# Reshaping a nanobody against a TfoX N-terminal domain

The surface this nanobody covers is made of β-strands and neighboring loops, with nonpolar side chains interspersed among polar and charged ones. It belongs to a TfoX N-terminal domain-containing protein from the Terrabacteria group.

Target sequence: MELQALRQHLEEAAEQAAPGVPLSFRAMFGGLAAYAYGQVFASLSDVGLALKLPAQAQAALLEEAGAKRLQYDPGSPPSKQYVVVPEGFLARPEALAPWVKASLEHVAGLPPKARRR

Starting nanobody: QVQLVESGGGLVQAGGSLRLSCAASESISRLYRMGWFRQAPGPEREFVATIRLRTGSTYYRNSVKGRFTISRDNAKNTVYLQMNNMKPEDTAVYYCAADLSEGGDINPDDIYWGQGTQVTVSS

Predicted starting complex, target first:
């Protein structure tokens, strides 16, 4: 799926999940990183849409067929924080929005990250 | 702290070639990955190519596959982008980038950026 389509689906689900919360996007190796509350909460790439989630939500999402831990190539360790959503959720805001909501709530509680200099 | 310096930009006719270089201030074998991004006027910076420095694995945005090649020279602490069969849509400022984070960790604010080099493809 194209990056612009992934971005549009994420924006639609985020508006349903948390209306009026501003999103921003930054270039990242392999695609885009999505921000809310000054925190990265999602990755958009040729691997799909991955959400940063707390451990219990990661486990719950991974039970869905087609969900997987974010992994850009077989030689990299899988992410301990990000789960790729099933492709079937992307065009269905009601299926995607609960997971986007969980991700946004998770990152809203994180402390600001100090930038490395 | 990693410093990155790009060189090799310039003006090229459509169908031509350029080679960009990115020299790192420390051994690139100590970095997780390096790569190239580009930014045309107005749009956001976009990913172009990456190389994982431990394995040599490469990954490209689809629009540059078969035309661009990323490579490295560990002895010179340098990563290269060979750009062949260039098109006007490749016109952008090209940025070298480096990351210490392992794959699957997403920390865009921890990416080290060069200052960029202008590439212009005339039609």
């Amino acid at each position: 799926m194209e990056l612009q389509a992934l971005r549009q689906h994420l924006e639609e689900a985020a508006e349903q999940a948390a209306p009026g919360v501003p999103l921003s996007f930054r270039a990242m190796f392999g695609g885009l990183a999505a921000y809310a509350y000054g925190q990265v909460f999602a990755s958009l790439s040729d691997v799909g849409l991955a959400l940063k989630l707390p451990a219990q939500a990661q486990a719950a999402l991974l039970e869905e067929a087609g969900a997987k831990r974010l992994q850009y190539d077989p030689g990299s360790p899988p992410s301990k924080q990000y789960v790729v959503v099933p492709e079937g959720f992307l065009a269905r805001p009601e299926a995607l929005a609960p997971w986007v909501k969980a991700s946004l709530e998770h990152v809203a509680g994180l402390p600001p990250k100090a930038r490395r200099r | 702290q990693v410093q990155l310096v790009e060189s090799g930009g310039g003006l090229v006719q459509a169908g031509g070639s350029l080679r960009l270089s990115c020299a790192a201030s420390e051994s690139i074998s100590r970095l997780y990955r390096m790569g190239w991004f580009r930014q045309a006027p107005g749009p956001e910076r976009e990913f172009v190519a990456t190389i994982r420095l431990r394995t040599g694995s490469t990954y490209y945005r689809n629009s540059v596959k078969g035309r661009f090649t990323i490579s490295r020279d560990n002895a010179k602490n340098t990563v290269y982008l060979q750009m062949n069969n260039m098109k006007p849509e490749d016109t952008a400022v090209y940025y070298c980038a480096a990351d210490l984070s392992e794959g699957g960790d997403i920390n865009p604010d921890d990416i080290y950026w060069g200052q960029g080099t202008q590439v212009t493809v005339s039609s």

Every structure and binding outcome here comes from computation, not experiment. Each mutant is compared with the parent sequence, meaning the best design so far. Numbering is sequential along each chain, not by an antibody scheme, and residues belong to the nanobody unless marked as the target's.

## R33F + I106V

R33 in CDR1 rests on target F29, while I106 in CDR3 sits among target M28, V40, S43, L70 and Y82. Predicted affinity is lower, so the parent sequence stays. F33 adds target Y72, and V106 loses target V40 and L70 but gains a backbone hydrogen bond to target Y82. R52 also switches its salt bridge from target D73 to D46. The new ring may disturb its neighbors, though the two effects cannot be separated here.

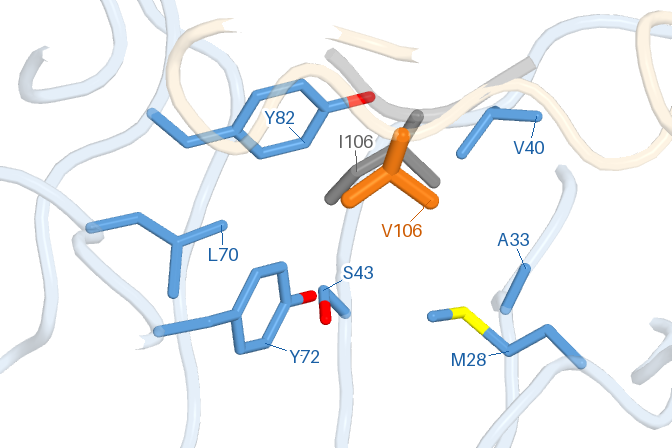
I106V, with the old side chain gray, the new one orange and target residues, including M28, V40 and Y82, blue. Each close-up shows one of several predicted models, with close polar atoms joined by dashes; some don't hold up in repeat predictions, and the text doesn't count them.

## G103L + P108I

In CDR3, G103 grazes target P77, and P108 lies against target A33, Y35 and V40. The pair is predicted to be very damaging and is dropped. No reliable pose emerges, so the new contacts are unknown. Possibly the loop cannot accommodate a bulky leucine at 103.

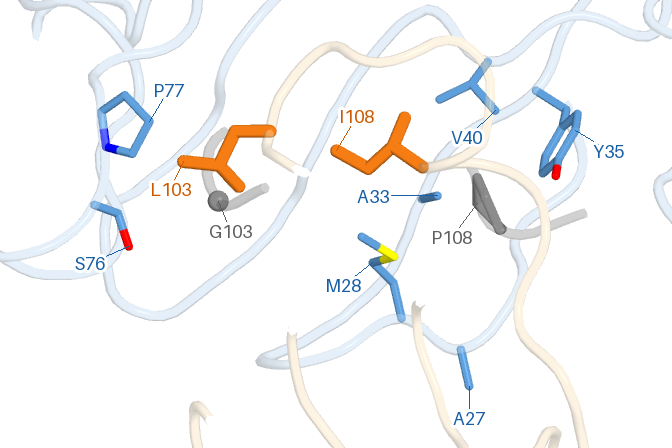
G103L + P108I laid onto the earlier design's pose, near target A33, Y35, V40 and P77.

## G104F + P108L

The backbone of G104 hydrogen-bonds to target S79, and P108 covers the patch around target Y35. This mutant has lower predicted affinity and is set aside. Its placement is too uncertain to read, but replacing both a glycine and a proline could alter the shape of CDR3.

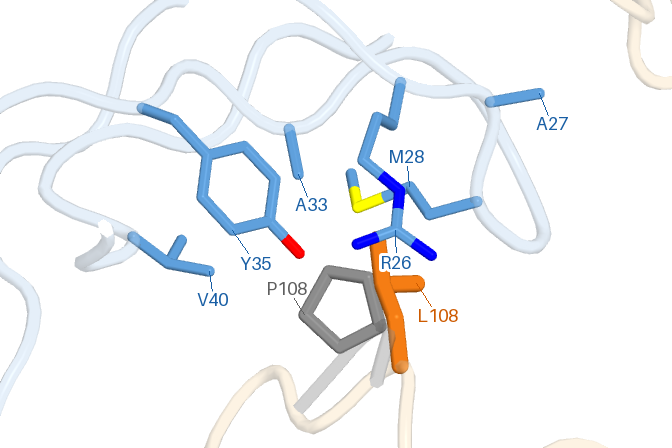
P108L with target M28, A33, Y35 and V40.

## R33I + D109R

R33 touches target F29, and D109 in CDR3 forms salt bridges with target R26 and R115. Predicted affinity is far lower, and neither substitution is kept. Without a trustworthy pose, repulsion between R109 and those arginines is only a plausible guess, and I33 may contribute.

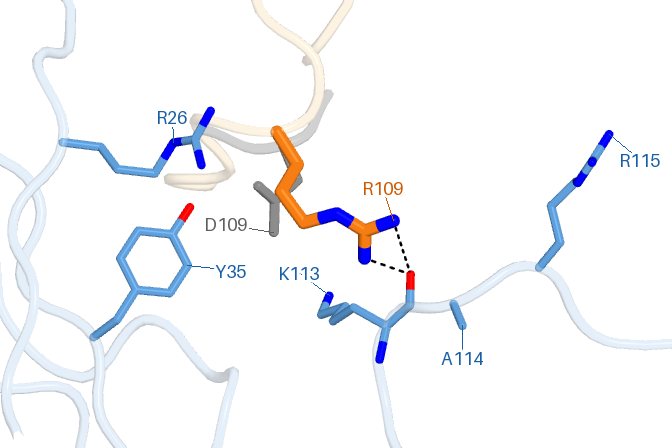
D109R beside target R26, K113 and R115.

## G103S + I111Y

G103 lies at the edge of target P77, and I111, late in CDR3, contacts target F29. The combination is predicted to be advantageous and becomes the parent sequence. Y111 keeps target F29, hydrogen-bonds to its backbone and reaches target M28, whereas S103 finds no lasting partner. Tyrosine is the likelier source of the gain, offering both a broad ring and a hydroxyl, although serine could influence the loop.

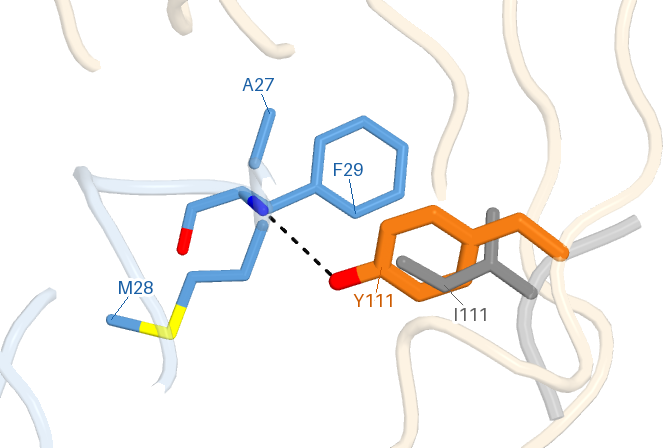
I111Y next to target A27, M28 and F29.

## I106V

I106 now contacts target M28, V40, S43 and Y82. With valine as the only change, predicted affinity is higher, and it is carried forward. V106 retains all but target M28, and R52 settles against target D73. The smaller branched side chain may let the nanobody seat more comfortably. This casts suspicion on R33F in the first mutant, though the background differs.

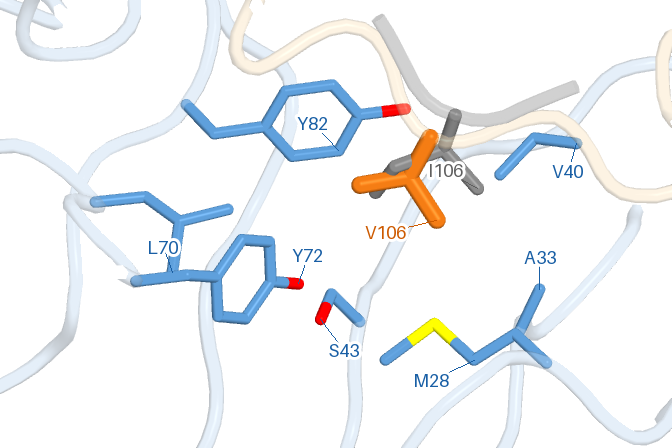
I106V among target M28, V40, S43 and Y82.

## R33L + N107K

R33 leans on target F29, while N107 in CDR3 only brushes target Y35, V40 and K113. The substitutions are predicted to be tolerated, without a gain that would change the parent sequence. L33 still meets target F29, and K107 remains peripheral. Position 33 seems to need its aliphatic portion more than its charge.

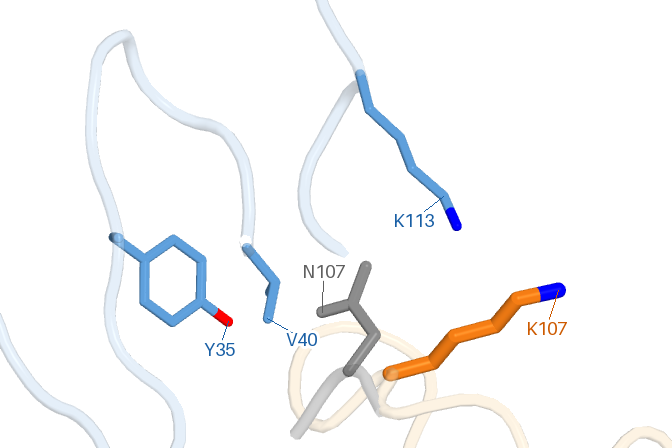
N107K near target Y35, V40 and K113.

## Y32K + Y111L

Y32 in CDR1 skims target D73 and S76, and Y111 engages target M28 and F29. Replacing both is predicted to be harmful, so the tyrosines stay. K32 has no stable contact. L111 still touches target F29 but loses target M28 and the backbone hydrogen bond, suggesting that a simple nonpolar side chain does only part of tyrosine's job.

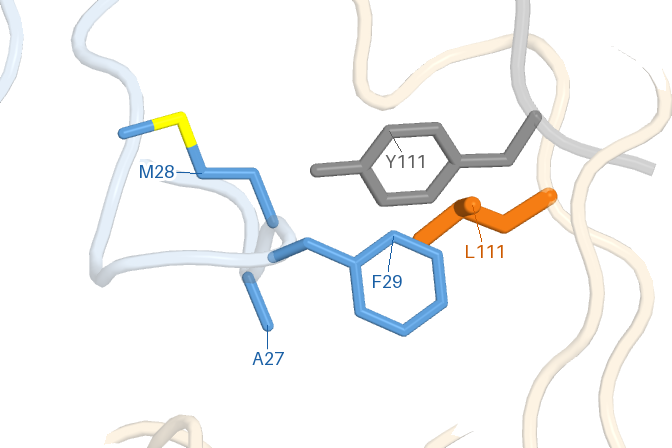
Y111L beside target A27, M28 and F29.

## P108I

In the current parent sequence, P108 contacts target M28 and A33. Predicted affinity is essentially unchanged, and proline is retained. I108 touches target R26 and M28, while D105 gains a hydrogen bond to target S79 and D109 loses one to target Y35. These exchanges may cancel out. The earlier G103L + P108I loss therefore probably involves the leucine.

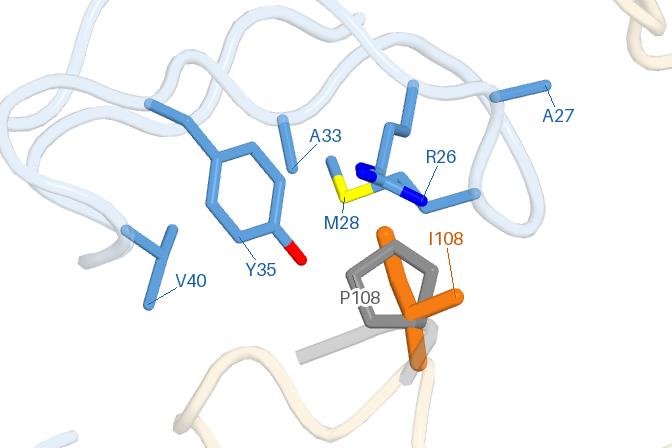
P108I with target R26, M28, A33 and Y35.

## R52K + E102D

R52 in CDR2 forms a salt bridge with target D73, and E102 in CDR3 hardly reaches target S76 and P77. The pair is predicted to be harmless but is not adopted. K52 preserves the bridge, presumably because the charge is conserved. D102 hydrogen-bonds to target S76 with no evident net benefit.

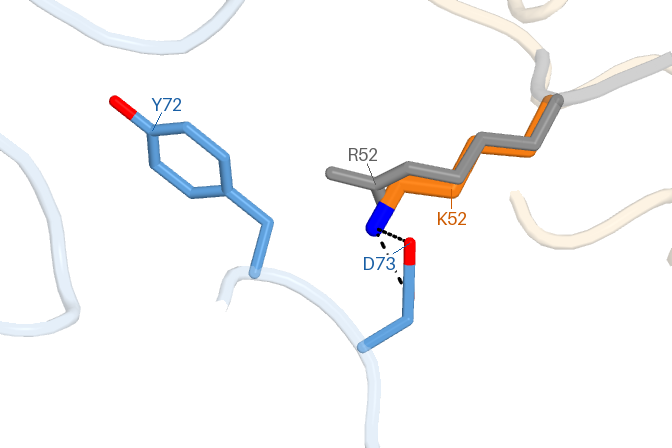
R52K next to target Y72 and D73.

## D105I + Y111H

D105 in CDR3 lightly touches target Q81 and Y82, while Y111 lies against target M28 and F29. Lower predicted affinity leaves the parent sequence in place. I105 makes no steady contact, and H111 keeps only the packing against target F29. Histidine may be too short to reproduce tyrosine's interactions, though the loss of D105 could also matter.

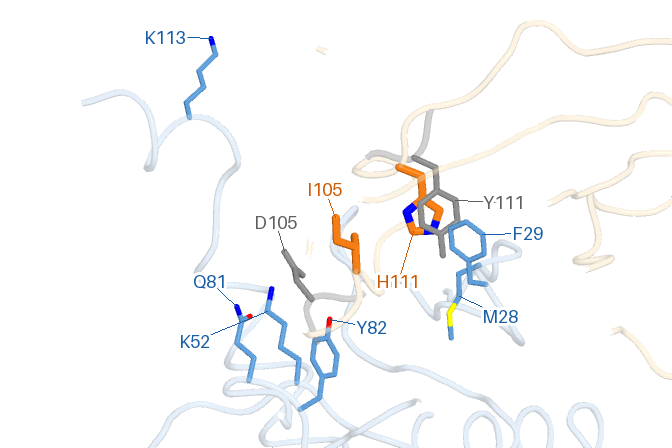
D105I + Y111H with target M28, F29, Q81 and Y82.

## T50S + R52Y

Both positions are in CDR2, where T50 touches target F29 and R52 pairs with target D73. Predicted affinity is much higher, making this the new parent sequence. S50 maintains its contact, and Y52 rests against target D73. The salt bridge disappears, but T55 and S57 now hydrogen-bond to that aspartate, and Y32 closes on target S76. The ring may position CDR2 so that neighboring hydroxyls can satisfy the carboxylate.

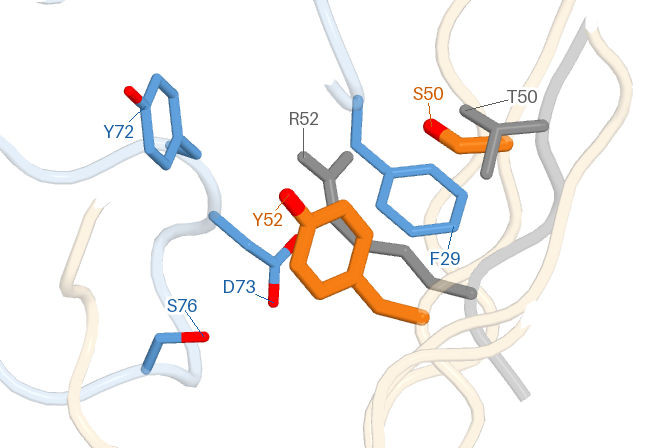
T50S + R52Y near target F29, Y72, D73 and S76.

## G35P

G35, at the end of CDR1, makes marginal contact with target F29. Proline is predicted to be severely damaging and is rejected. P35 does press on target F29, but the pose shifts, separating Y32 from target S76, F37 from target A27 and T55 from target D73. Proline restricts the backbone and lacks an amide hydrogen, so it probably distorts the underlying strand.

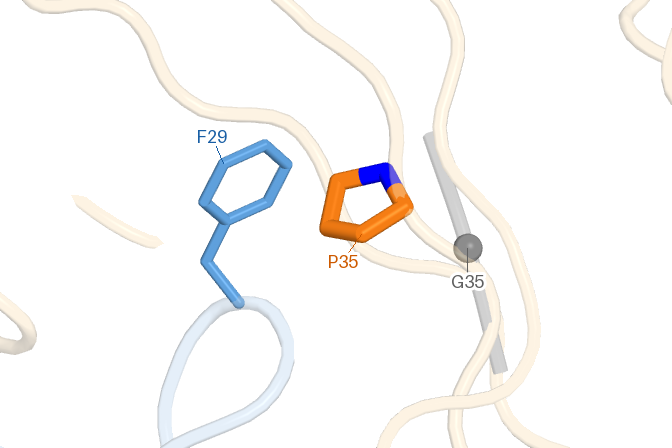
G35P beside target F29.

## Y32L + R54S

Y32 now hydrogen-bonds to target S76, and R54 in CDR2 to the backbone of target G75. Predicted affinity holds steady, so the parent sequence stands. Both new residues only graze those partners, while D105 gains contacts with target S79 and Y82. The lost bonds may be worth little, or may be compensated.

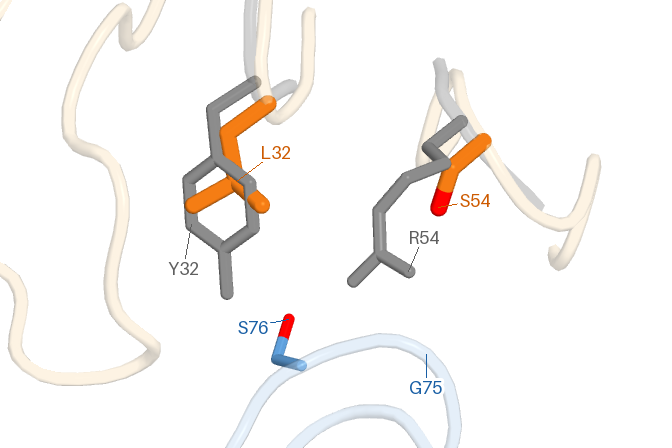
Y32L + R54S with target G75 and S76.

## E102K + D105S

E102 brushes target P77, and D105 hydrogen-bonds to target Q81. These changes are predicted to be tolerated and go no further. K102 stays at the fringe, and S105 gives up the bond for a faint contact with target M28. Neither negative charge appears essential.

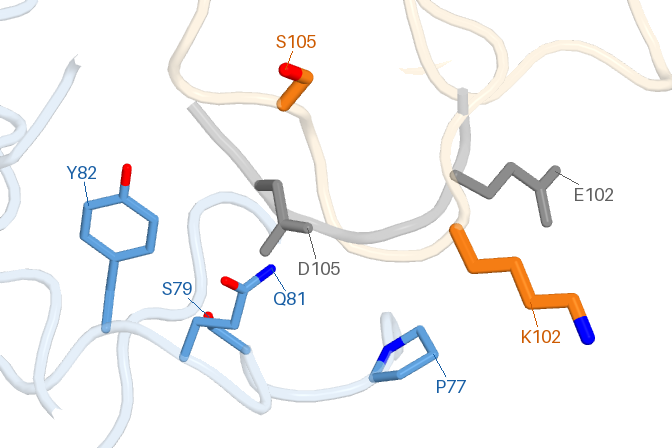
E102K + D105S near target P77, S79, Q81 and Y82.

## S50T + S101N

S50 contacts target F29, whereas S101 in CDR3 has no consistent partner. Predicted affinity is about the same, and both serines remain. T50 also touches target F29, and N101 stays unengaged. Since restoring threonine has no apparent cost, R52Y probably accounts for most of the earlier CDR2 gain.

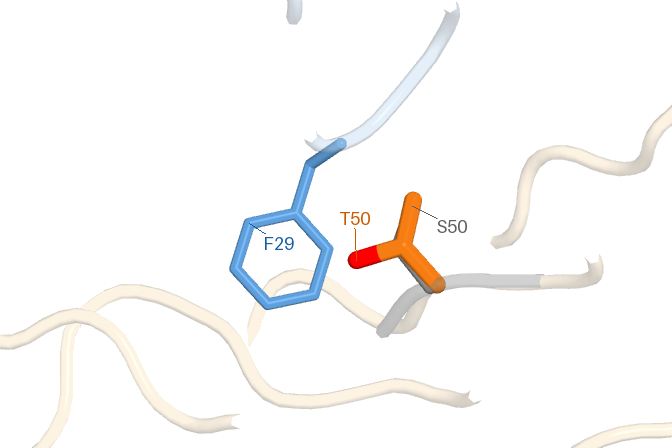
S50T next to target F29.

## R54S + E102K

R54 bonds to the backbone of target G75, and E102 sits loosely by target P77. Together the substitutions are predicted to be harmless, leaving the parent sequence as it is. S54 loses contact, K102 remains marginal, and D109 gains a salt bridge to target K113. Both positions are probably exposed enough to accept varied chemistry.

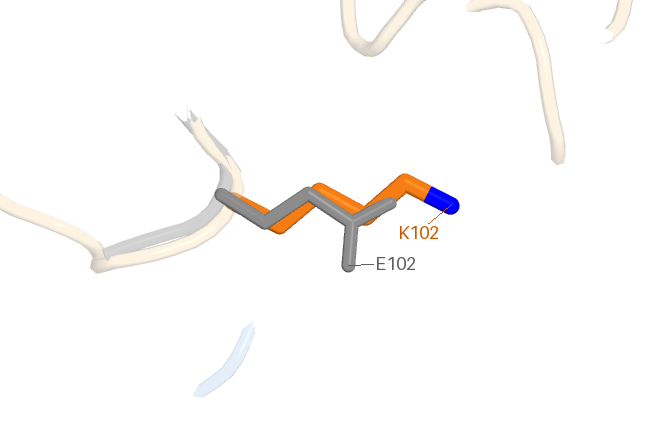
E102K, with no target residue close enough to be drawn.

## The final design and the target's preferences

The best design carries T50S + R52Y + G103S + I106V + I111Y. Its interface is confidently modelled, and its predicted affinity is far higher than that of the starting nanobody.

Final sequence: QVQLVESGGGLVQAGGSLRLSCAASESISRLYRMGWFRQAPGPEREFVASIYLRTGSTYYRNSVKGRFTISRDNAKNTVYLQMNNMKPEDTAVYYCAADLSESGDVNPDDYYWGQGTQVTVSS

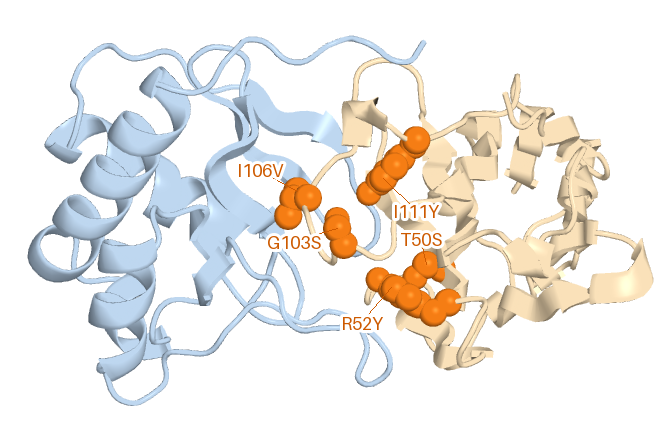
The whole final complex, with the target pale blue, the nanobody pale orange and the substituted side chains as orange spheres.

The predictions favor enclosing target F29, here with R33, F37, F47, S50, D99 and Y111. Tyrosine is the preferred residue among those tried at 111, where it combines packing with a backbone hydrogen bond. Around target D73, they favor tyrosine at 52 with hydroxyl donors at 55, 57 and 59 over a salt bridge. The patch at target V40, S43 and Y82 suits a compact valine at 106, and target R26 appears to call for an acidic partner at 109.

Positions 32, 54, 101, 102 and 107 look more permissive. The predictions argue against proline at 35 and, less certainly because they come in pairs, against phenylalanine at 33, bulky residues at 103 or 104, arginine at 109, and leucine or histidine at 111.